# Antibody Fv design against a DUF1871 protein

A tyrosine near the end of a helix, flanked by acidic residues, marks this site on a DUF1871 domain-containing protein from Bacilli. All structures and binding outcomes here are computed by a model, not measured.

Target: MNQMDNIEMNQKCVHLLEQWDPFSYGTDSYSTETADVVAALQNIDDPTTLAKVIQRVYEYSFEQWIPFEQCVAIAYKLIAVKFEAKCII

Starting Fv: VH: EVQLVESGGGLVQPKGSLKLSCAASGFTSDDYIMNWVRQAPGKGLEWVARIRDKSKNYATYYADSVKDRFTISRDDSQSMLYLQMNNLKTEDTAMYYCVRHPAGIYFWFSGGGVDYWGQGTLVTVSA VL: DIQMTQSTSSLSASLGDRVTISCRASQDVRDFLNWYQQKPDGTVKVLIYYASKLDSGVPSRFSGSGSGTDYSLTISNLEQEDIATYFCQQVRISSSTFGGGTKLEIK

Structure prediction before any mutation:
């Protein structure tokens, strides 16, 4: 049950990050970045901490940084998915 | 284990050409950024060229000192990195290192090193 | 391009000392800064990633600190094997420039 919930959580989070498309490069342009963020999400429950990671991940790949408030907005959506998965017993 | 082995260095006259090779093993090369870094005798390290991983369409970047003379390329099916050096100058004399960098950075936040350096190959440009 | 400056090119210290090597960037590198050790035989190893993260297997006497444009590598309790030249590198942008290096010698 929890193993299946984690797979579903990861798939939902990948989808959210692909659709986010913060630089308008298209949804297929972020495979490395989505993998990095989903891996970080496994061990981060704090949206502000996750937002800092998101900003650095995208900055490393694209040499452009995303304003922190946008990173916080997507971080809250990802944490909400994670907490939804935790509530399923 | 990760190994990077450079070859193709040697003695060449000014305006000549050389092609350096780096054989990579122990990792899936198309997931990594590859670089050439050089060190002239008695001098510091100088980044020369970078080629991005497959997810970034193998985009290339060059130091101003080598632009239009050097070409970085890779063949992921053979796990090879290359540096074609044309119109060589005496200031290109250096040890040339093949360097692997990660395409992503999550491992920096969780720890663990993923940078690997080869042993280098010496290029001497002398009249 | 981002210029990296290591203002001290050579440094002498005694075994057991604490030494600090400085690196300054011409613009904010946002902690995308690595530290490297080059041994006298020419071999190069990464010590520090992301300004302060130790590479696997690097002794804890090495530490990295700083932010923005000013970064430091500190070696506490200096040992004979620490004789080397130390380089910083910014990795914020693809033109990933190095500092000029700081050669560490034991008195």
């Amino acid at each position: 049950m929890n193993q299946m919930d984690n797979i579903e959580m990861n798939q939902k989070c990948v989808h959210l990050l692909e659709q986010w498309d913060p630089f308008s490069y298209g949804t297929d342009s972020y495979s490395t970045e989505t993998a990095d963020v989903v891996a970080a999400l496994q061990n981060i429950d704090d949206p502000t901490t996750l937002a800092k990671v998101i900003q650095r991940v995208y900055e490393y790949s694209f040499e452009q940084w995303i304003p922190f408030e946008q990173c916080v907005a997507i971080a809250y959506k990802l944490i909400a998915v994670k907490f939804e998965a935790k509530c399923i017993i | 284990e990760v190994q990077l082995v450079e070859s193709g260095g040697g003695l060449v006259q000014p305006k000549g050409s050389l092609k350096l090779s780096c054989a990579a093993s122990g990792f899936t090369s198309d997931d990594y950024i590859m670089n050439w870094v050089r060190q002239a005798p008695g001098k510091g390290l100088e980044w020369v060229a970078r080629i991005r991983d497959k997810s970034k369409n193998y985009a290339t970047y060059y130091a101003d000192s080598v632009k239009d003379r050097f070409t970085i390329s890779r063949d992921d099916s053979q796990s090879m990195l290359y540096l074609q050096m044309n119109n060589l100058k005496t200031e290109d004399t250096a040890m040339y290192y093949c360097v692997r960098h990660p395409a992503g950075i999550y491992f920096w936040f969780s720890g663990g090193g993923v940078d690997y350096w080869g042993q280098g190959t010496l290029v001497t440009v002398s009249a | 391009d981002i210029q990296m400056t290591q203002s001290t090119s050579s440094l002498s210290a005694s075994l057991g000392d604490r030494v600090t090597i400085s690196c300054r960037a011409s613009q904010d590198v946002r902690d995308f800064l690595n530290w490297y050790q080059q041994k006298p035989d020419g071999t190069v190893k990464v010590l520090i990633y992301y300004a302060s993260k130790l590479d696997s297997g690097v002794p804890s006497r090495f530490s990295g600190s700083g932010s923005g444009t000013d970064y430091s590598l500190t070696i506490s309790n200096l040992e004979q094997e620490d004789i080397a030249t130390y380089f910083c590198q910014q990795v914020r942008i693809s033109s990933s420039t190095f500092g000029g290096g700081t050669k560490l010698e034991i008195k």

That tyrosine is target Y60. Numbering is sequential along each chain, not by an antibody scheme. Each trial mutates the running best, initially the starting Fv, and is compared with it.

## CDR-H2 and the neighbouring loops

Trial 1, heavy-chain R52->I + S55->G, makes the modelled interaction weaker. In CDR-H2, R52 hydrogen-bonds to the backbone of target S61, and S55 to target T32. Neither replacement has a polar side chain or keeps a steady contact, which probably explains the loss.

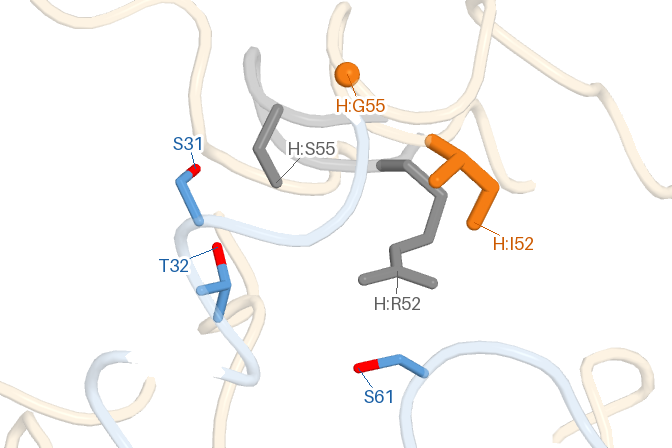
Heavy-chain R52->I + S55->G near target S31, T32 and S61, with old side chains gray, new ones orange and target residues blue. The close-ups each come from a single predicted structure, whose polar contacts are dashed; the discussion ignores those that don't recur across predictions.

Trial 2 pairs heavy-chain A103->T with light-chain Y50->F, and the modelled interaction holds steady. Threonine in CDR-H3 only grazes target T32, Y60 and S61, as alanine does. In CDR-L2, phenylalanine trades the tyrosine's hydrogen bond to target R56 for packing against it, so the hydroxyl seems dispensable.

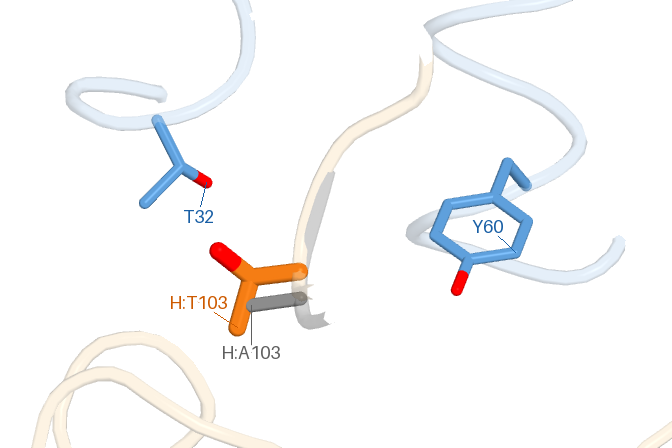
Heavy-chain A103->T beside target T32 and Y60.

With light-chain Y50->F + S94->D in trial 3, the modelled interaction gets far weaker. The model cannot place the Fv reliably. S94 in CDR-L3 normally hydrogen-bonds to target E63 through both backbone and side chain. Since trial 2 tolerates F50, suspicion falls on the aspartate, whose charge would repel E63.

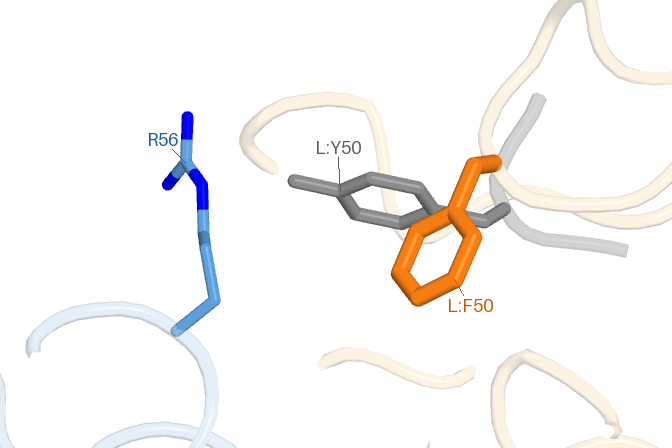
Light-chain Y50->F near target R56, with the variant laid onto the earlier design's pose.

Trial 4, heavy-chain G104->P + light-chain S94->Y, also leaves the modelled interaction much weaker. Again no dependable pose emerges. G104 lies close to target T32, D36 and Y60, where proline could distort CDR-H3, while tyrosine may fit poorly beside target E63. Either could be responsible.

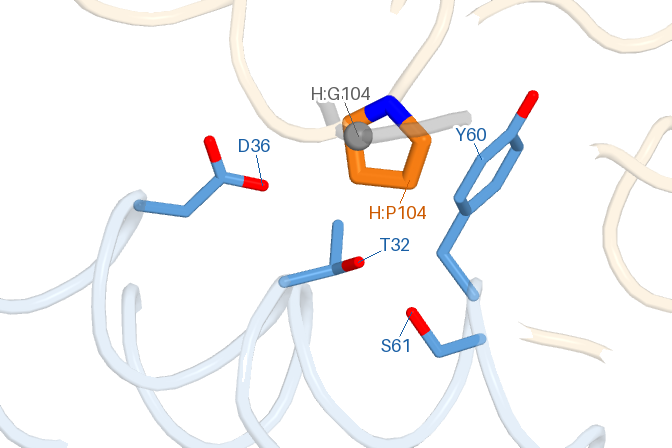
Heavy-chain G104->P among target T32, D36, Y60 and S61.

## CDR-H3 and the edges of the site

Heavy-chain Y106->N, alone in trial 5, leaves the modelled interaction about the same. The tyrosine rests against target D36, A39 and A40, whereas asparagine just brushes D36 and A39. In this design the ring appears to add little.

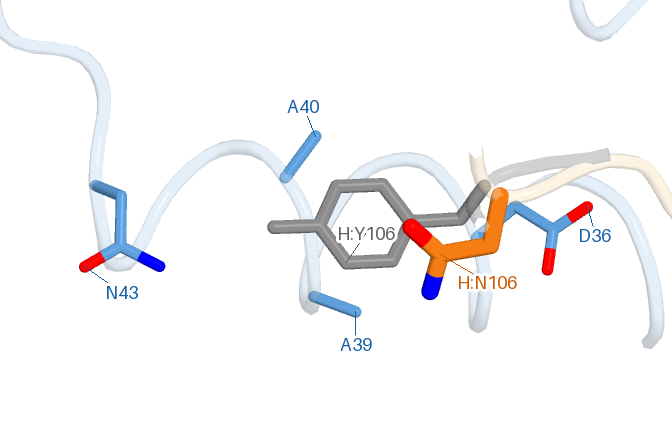
Heavy-chain Y106->N near target D36, A39, A40 and N43.

In trial 6, heavy-chain K56->P + Y106->F weakens the modelled interaction. The pose is too uncertain to read new contacts. Proline cannot replace the salt bridge from K56 to target E33, may lose its packing against target F62, and constrains CDR-H2. As position 106 tolerates a larger change in trial 5, proline is the likelier cause.

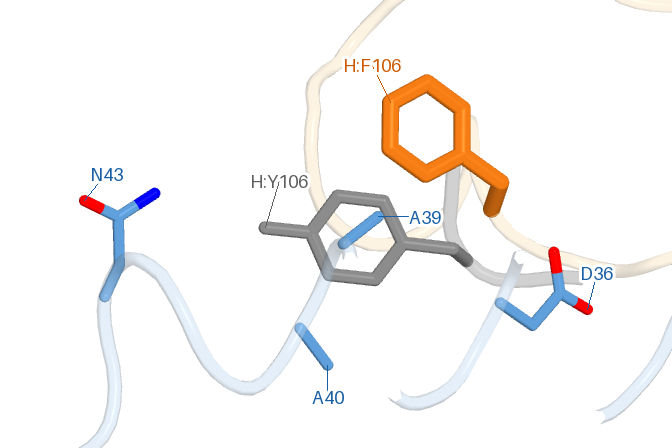
Heavy-chain Y106->F near target D36, A39, A40 and N43.

Trial 7 tests light-chain Y50->G + S94->N, and the modelled interaction gets weaker. Asparagine preserves the hydrogen bonding to target E63, but glycine gives up contact with target R56. Light-chain R30 also stops packing against R56, although light-chain D31 gains a salt bridge to it. Together with trial 2, this suggests that a ring is useful at position 50.

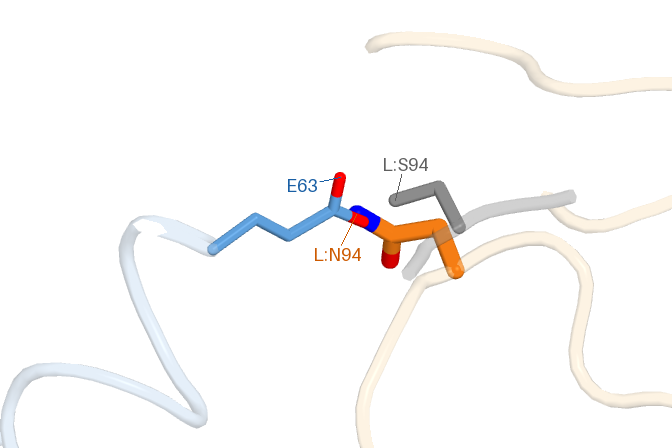
Light-chain S94->N beside target E63.

Heavy-chain A103->K + S110->T makes the modelled interaction stronger in trial 8, and becomes the running best. Lysine reaches far enough to lie against target T32, and its charge may suit this acidic region, though no salt bridge appears. Position 110 has no steady target contact before or after. Heavy-chain Y106 shifts from target A39 toward V53 and gains a backbone hydrogen bond to D36. The lysine is a plausible contributor, but is not tested alone.

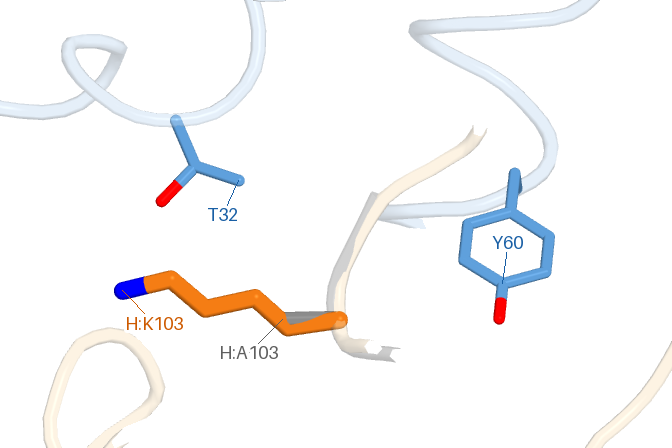
Heavy-chain A103->K beside target T32 and Y60.

## Around target Y60

Trial 9 combines heavy-chain I33->Y + I105->L with light-chain V91->F; the modelled interaction gets stronger, and all three are carried forward. The new rings, in CDR-H1 and CDR-L3, both press against target Y60, which isoleucine hardly reaches and valine does not steadily touch. L105 keeps the backbone hydrogen bond to target D36 and the packing against V57 and Y60, and also meets R56. Heavy-chain R52 gains a salt bridge to target E63. Fuller enclosure of Y60 probably helps, though the credit cannot be divided.

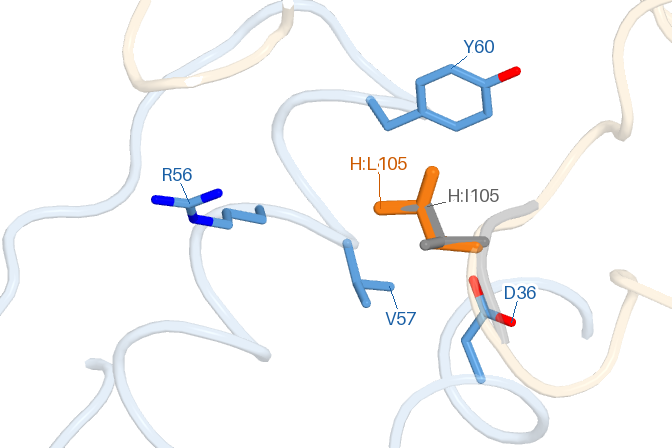
Heavy-chain I105->L among target D36, R56, V57 and Y60.

After heavy-chain H101->R + P102->Q and light-chain R92->D in trial 10, the modelled interaction is far weaker. No reliable pose is found. In the running best, H101 skims target Y60, the P102 backbone hydrogen-bonds to it, and R92 forms a salt bridge with target E59. Aspartate would turn that attraction into repulsion, and the other mutations may reshape CDR-H3.

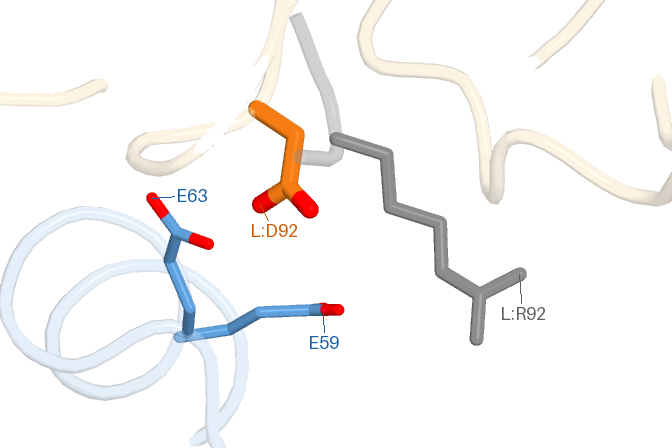
Light-chain R92->D near target E59 and E63, with the variant laid onto the earlier design's pose.

Trial 11, heavy-chain L105->V + light-chain F32->Y, gives a weaker modelled interaction. The shorter valine retains target D36, V57 and Y60 but loses R56. In CDR-L1, tyrosine gains hydrogen bonds to target E59 and the R56 backbone, yet lacks phenylalanine's packing against R56 and Y60. The new polar contacts apparently do not repay the lost packing.

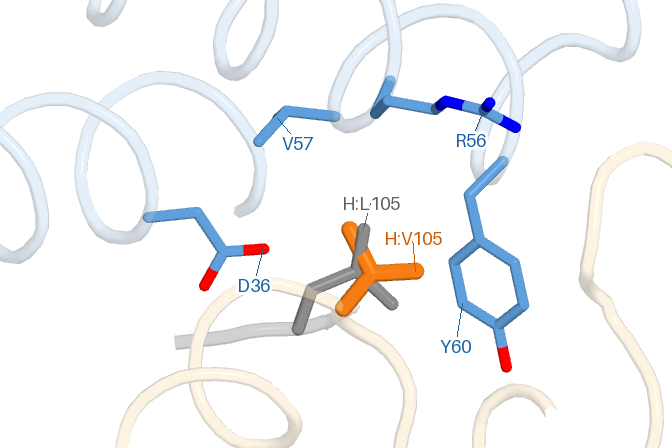
Heavy-chain L105->V among target D36, R56, V57 and Y60.

## The CDR-H3 and CDR-L3 flanks

In trial 12, heavy-chain S29->F + F107->E and light-chain S94->T weaken the modelled interaction sharply. Position 29 makes no steady contact either way, and T94 keeps the hydrogen bonds to target E63. F107 covers target A35 and A39 and hydrogen-bonds to D36 through its backbone, while glutamate scarcely touches D36. Replacing a hydrophobic ring with an acid beside another acid seems the likeliest problem. Heavy-chain Y33 also loses target Y60.

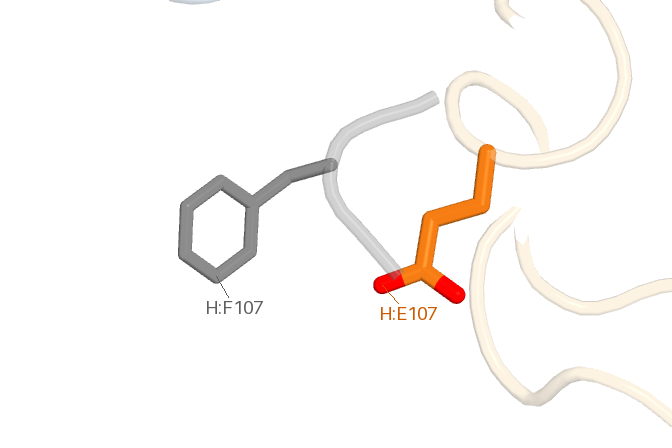
Heavy-chain F107->E, with the old binder laid onto the new pose and no target residue close enough to draw.

Trial 13, heavy-chain H101->S + light-chain S94->Q, brings no clear change in the modelled interaction. Serine drops the histidine's faint contact with target Y60. Glutamine leaves target E63 to lie against Y60 and hydrogen-bond to its backbone. Heavy-chain R50 and Y61 gain hydrogen bonds to target Y60 and E63 respectively, while heavy-chain P102 and light-chain F91 lose their hold on Y60. These exchanges may roughly cancel.

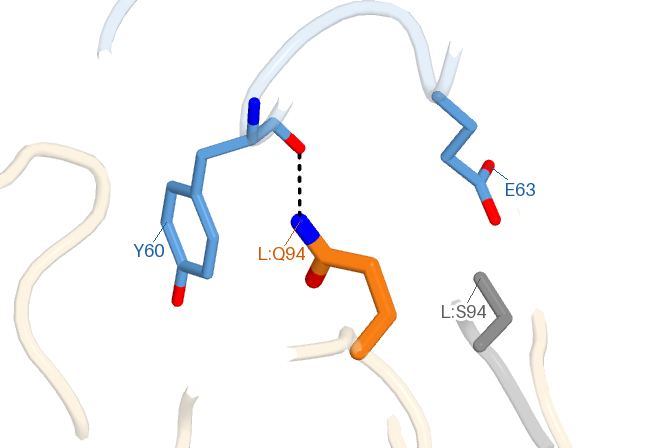
Light-chain S94->Q near target Y60 and E63.

With heavy-chain K103->A + Y106->N in trial 14, the modelled interaction becomes much weaker. Alanine gives up the packing against target T32. Asparagine holds target D36 but loses A40, V53 and V57. Trial 5 tolerates this same pair of residues, but Y106 has since settled against the two valines. Its ring may now matter more, the lysine may account for the drop, or both.

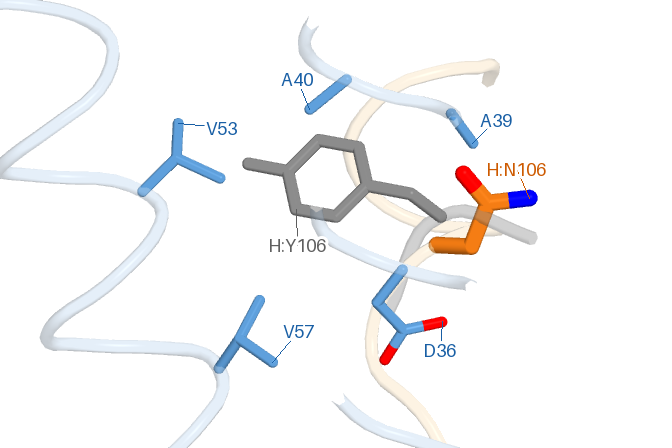
Heavy-chain Y106->N near target D36, A39, A40, V53 and V57.

Light-chain S96->L, alone in trial 15, makes the modelled interaction stronger and is kept. Neither residue steadily touches the target, and the only new contact is light-chain R30 against target R56. Leucine may support CDR-L3 from behind, but the contacts do not explain the gain.

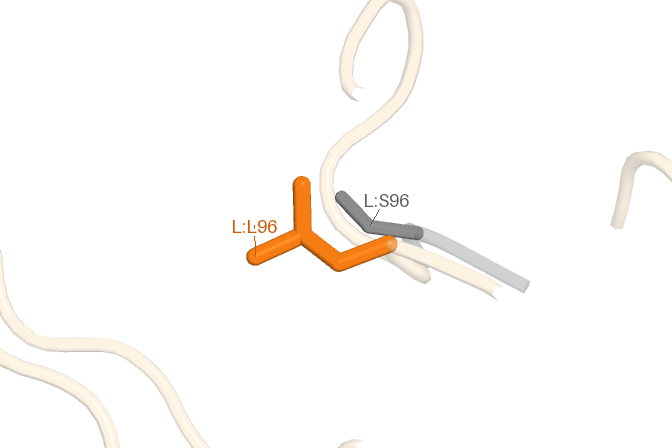
Light-chain S96->L, with no target residue close enough to draw.

## What the target wants

The best design overall comes from trial 15. It carries heavy-chain I33->Y + A103->K + I105->L + S110->T and light-chain V91->F + S96->L. Its modelled interaction is far stronger than the starting Fv's, and the model is confident of the interface.

Final Fv: VH: EVQLVESGGGLVQPKGSLKLSCAASGFTSDDYYMNWVRQAPGKGLEWVARIRDKSKNYATYYADSVKDRFTISRDDSQSMLYLQMNNLKTEDTAMYYCVRHPKGLYFWFTGGGVDYWGQGTLVTVSA VL: DIQMTQSTSSLSASLGDRVTISCRASQDVRDFLNWYQQKPDGTVKVLIYYASKLDSGVPSRFSGSGSGTDYSLTISNLEQEDIATYFCQQFRISSLTFGGGTKLEIK

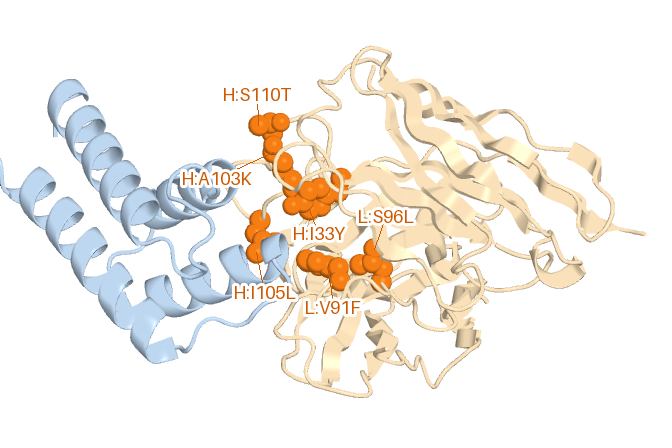
The final complex, with the target pale blue, the binder pale orange and side chains that differ from the start as orange spheres.

The predictions favor enclosing target Y60 with aromatic and hydrophobic side chains: heavy-chain Y33 and L105, and light-chain F32 and F91. They favor rings at heavy-chain 106 and 107 over target A35, A39, A40, V53 and V57, with the CDR-H3 backbone bonding to D36. Lysine at heavy-chain 103, a ring at light-chain 50 and leucine at light-chain 96 also appear useful.

Around the acidic rim, the predictions favor positive partners: heavy-chain K56 for target E33, heavy-chain R52 for E63, and light-chain R30 and R92 for E59. Serine suits light-chain 94, and glutamine is tolerated there in one pairing. They disfavor acids at heavy-chain 107 or light-chain 92 and 94, prolines at heavy-chain 56 or 104, and trading packing for hydrogen bonds near target R56. Each of these cautions is inferred from mutations made in combination.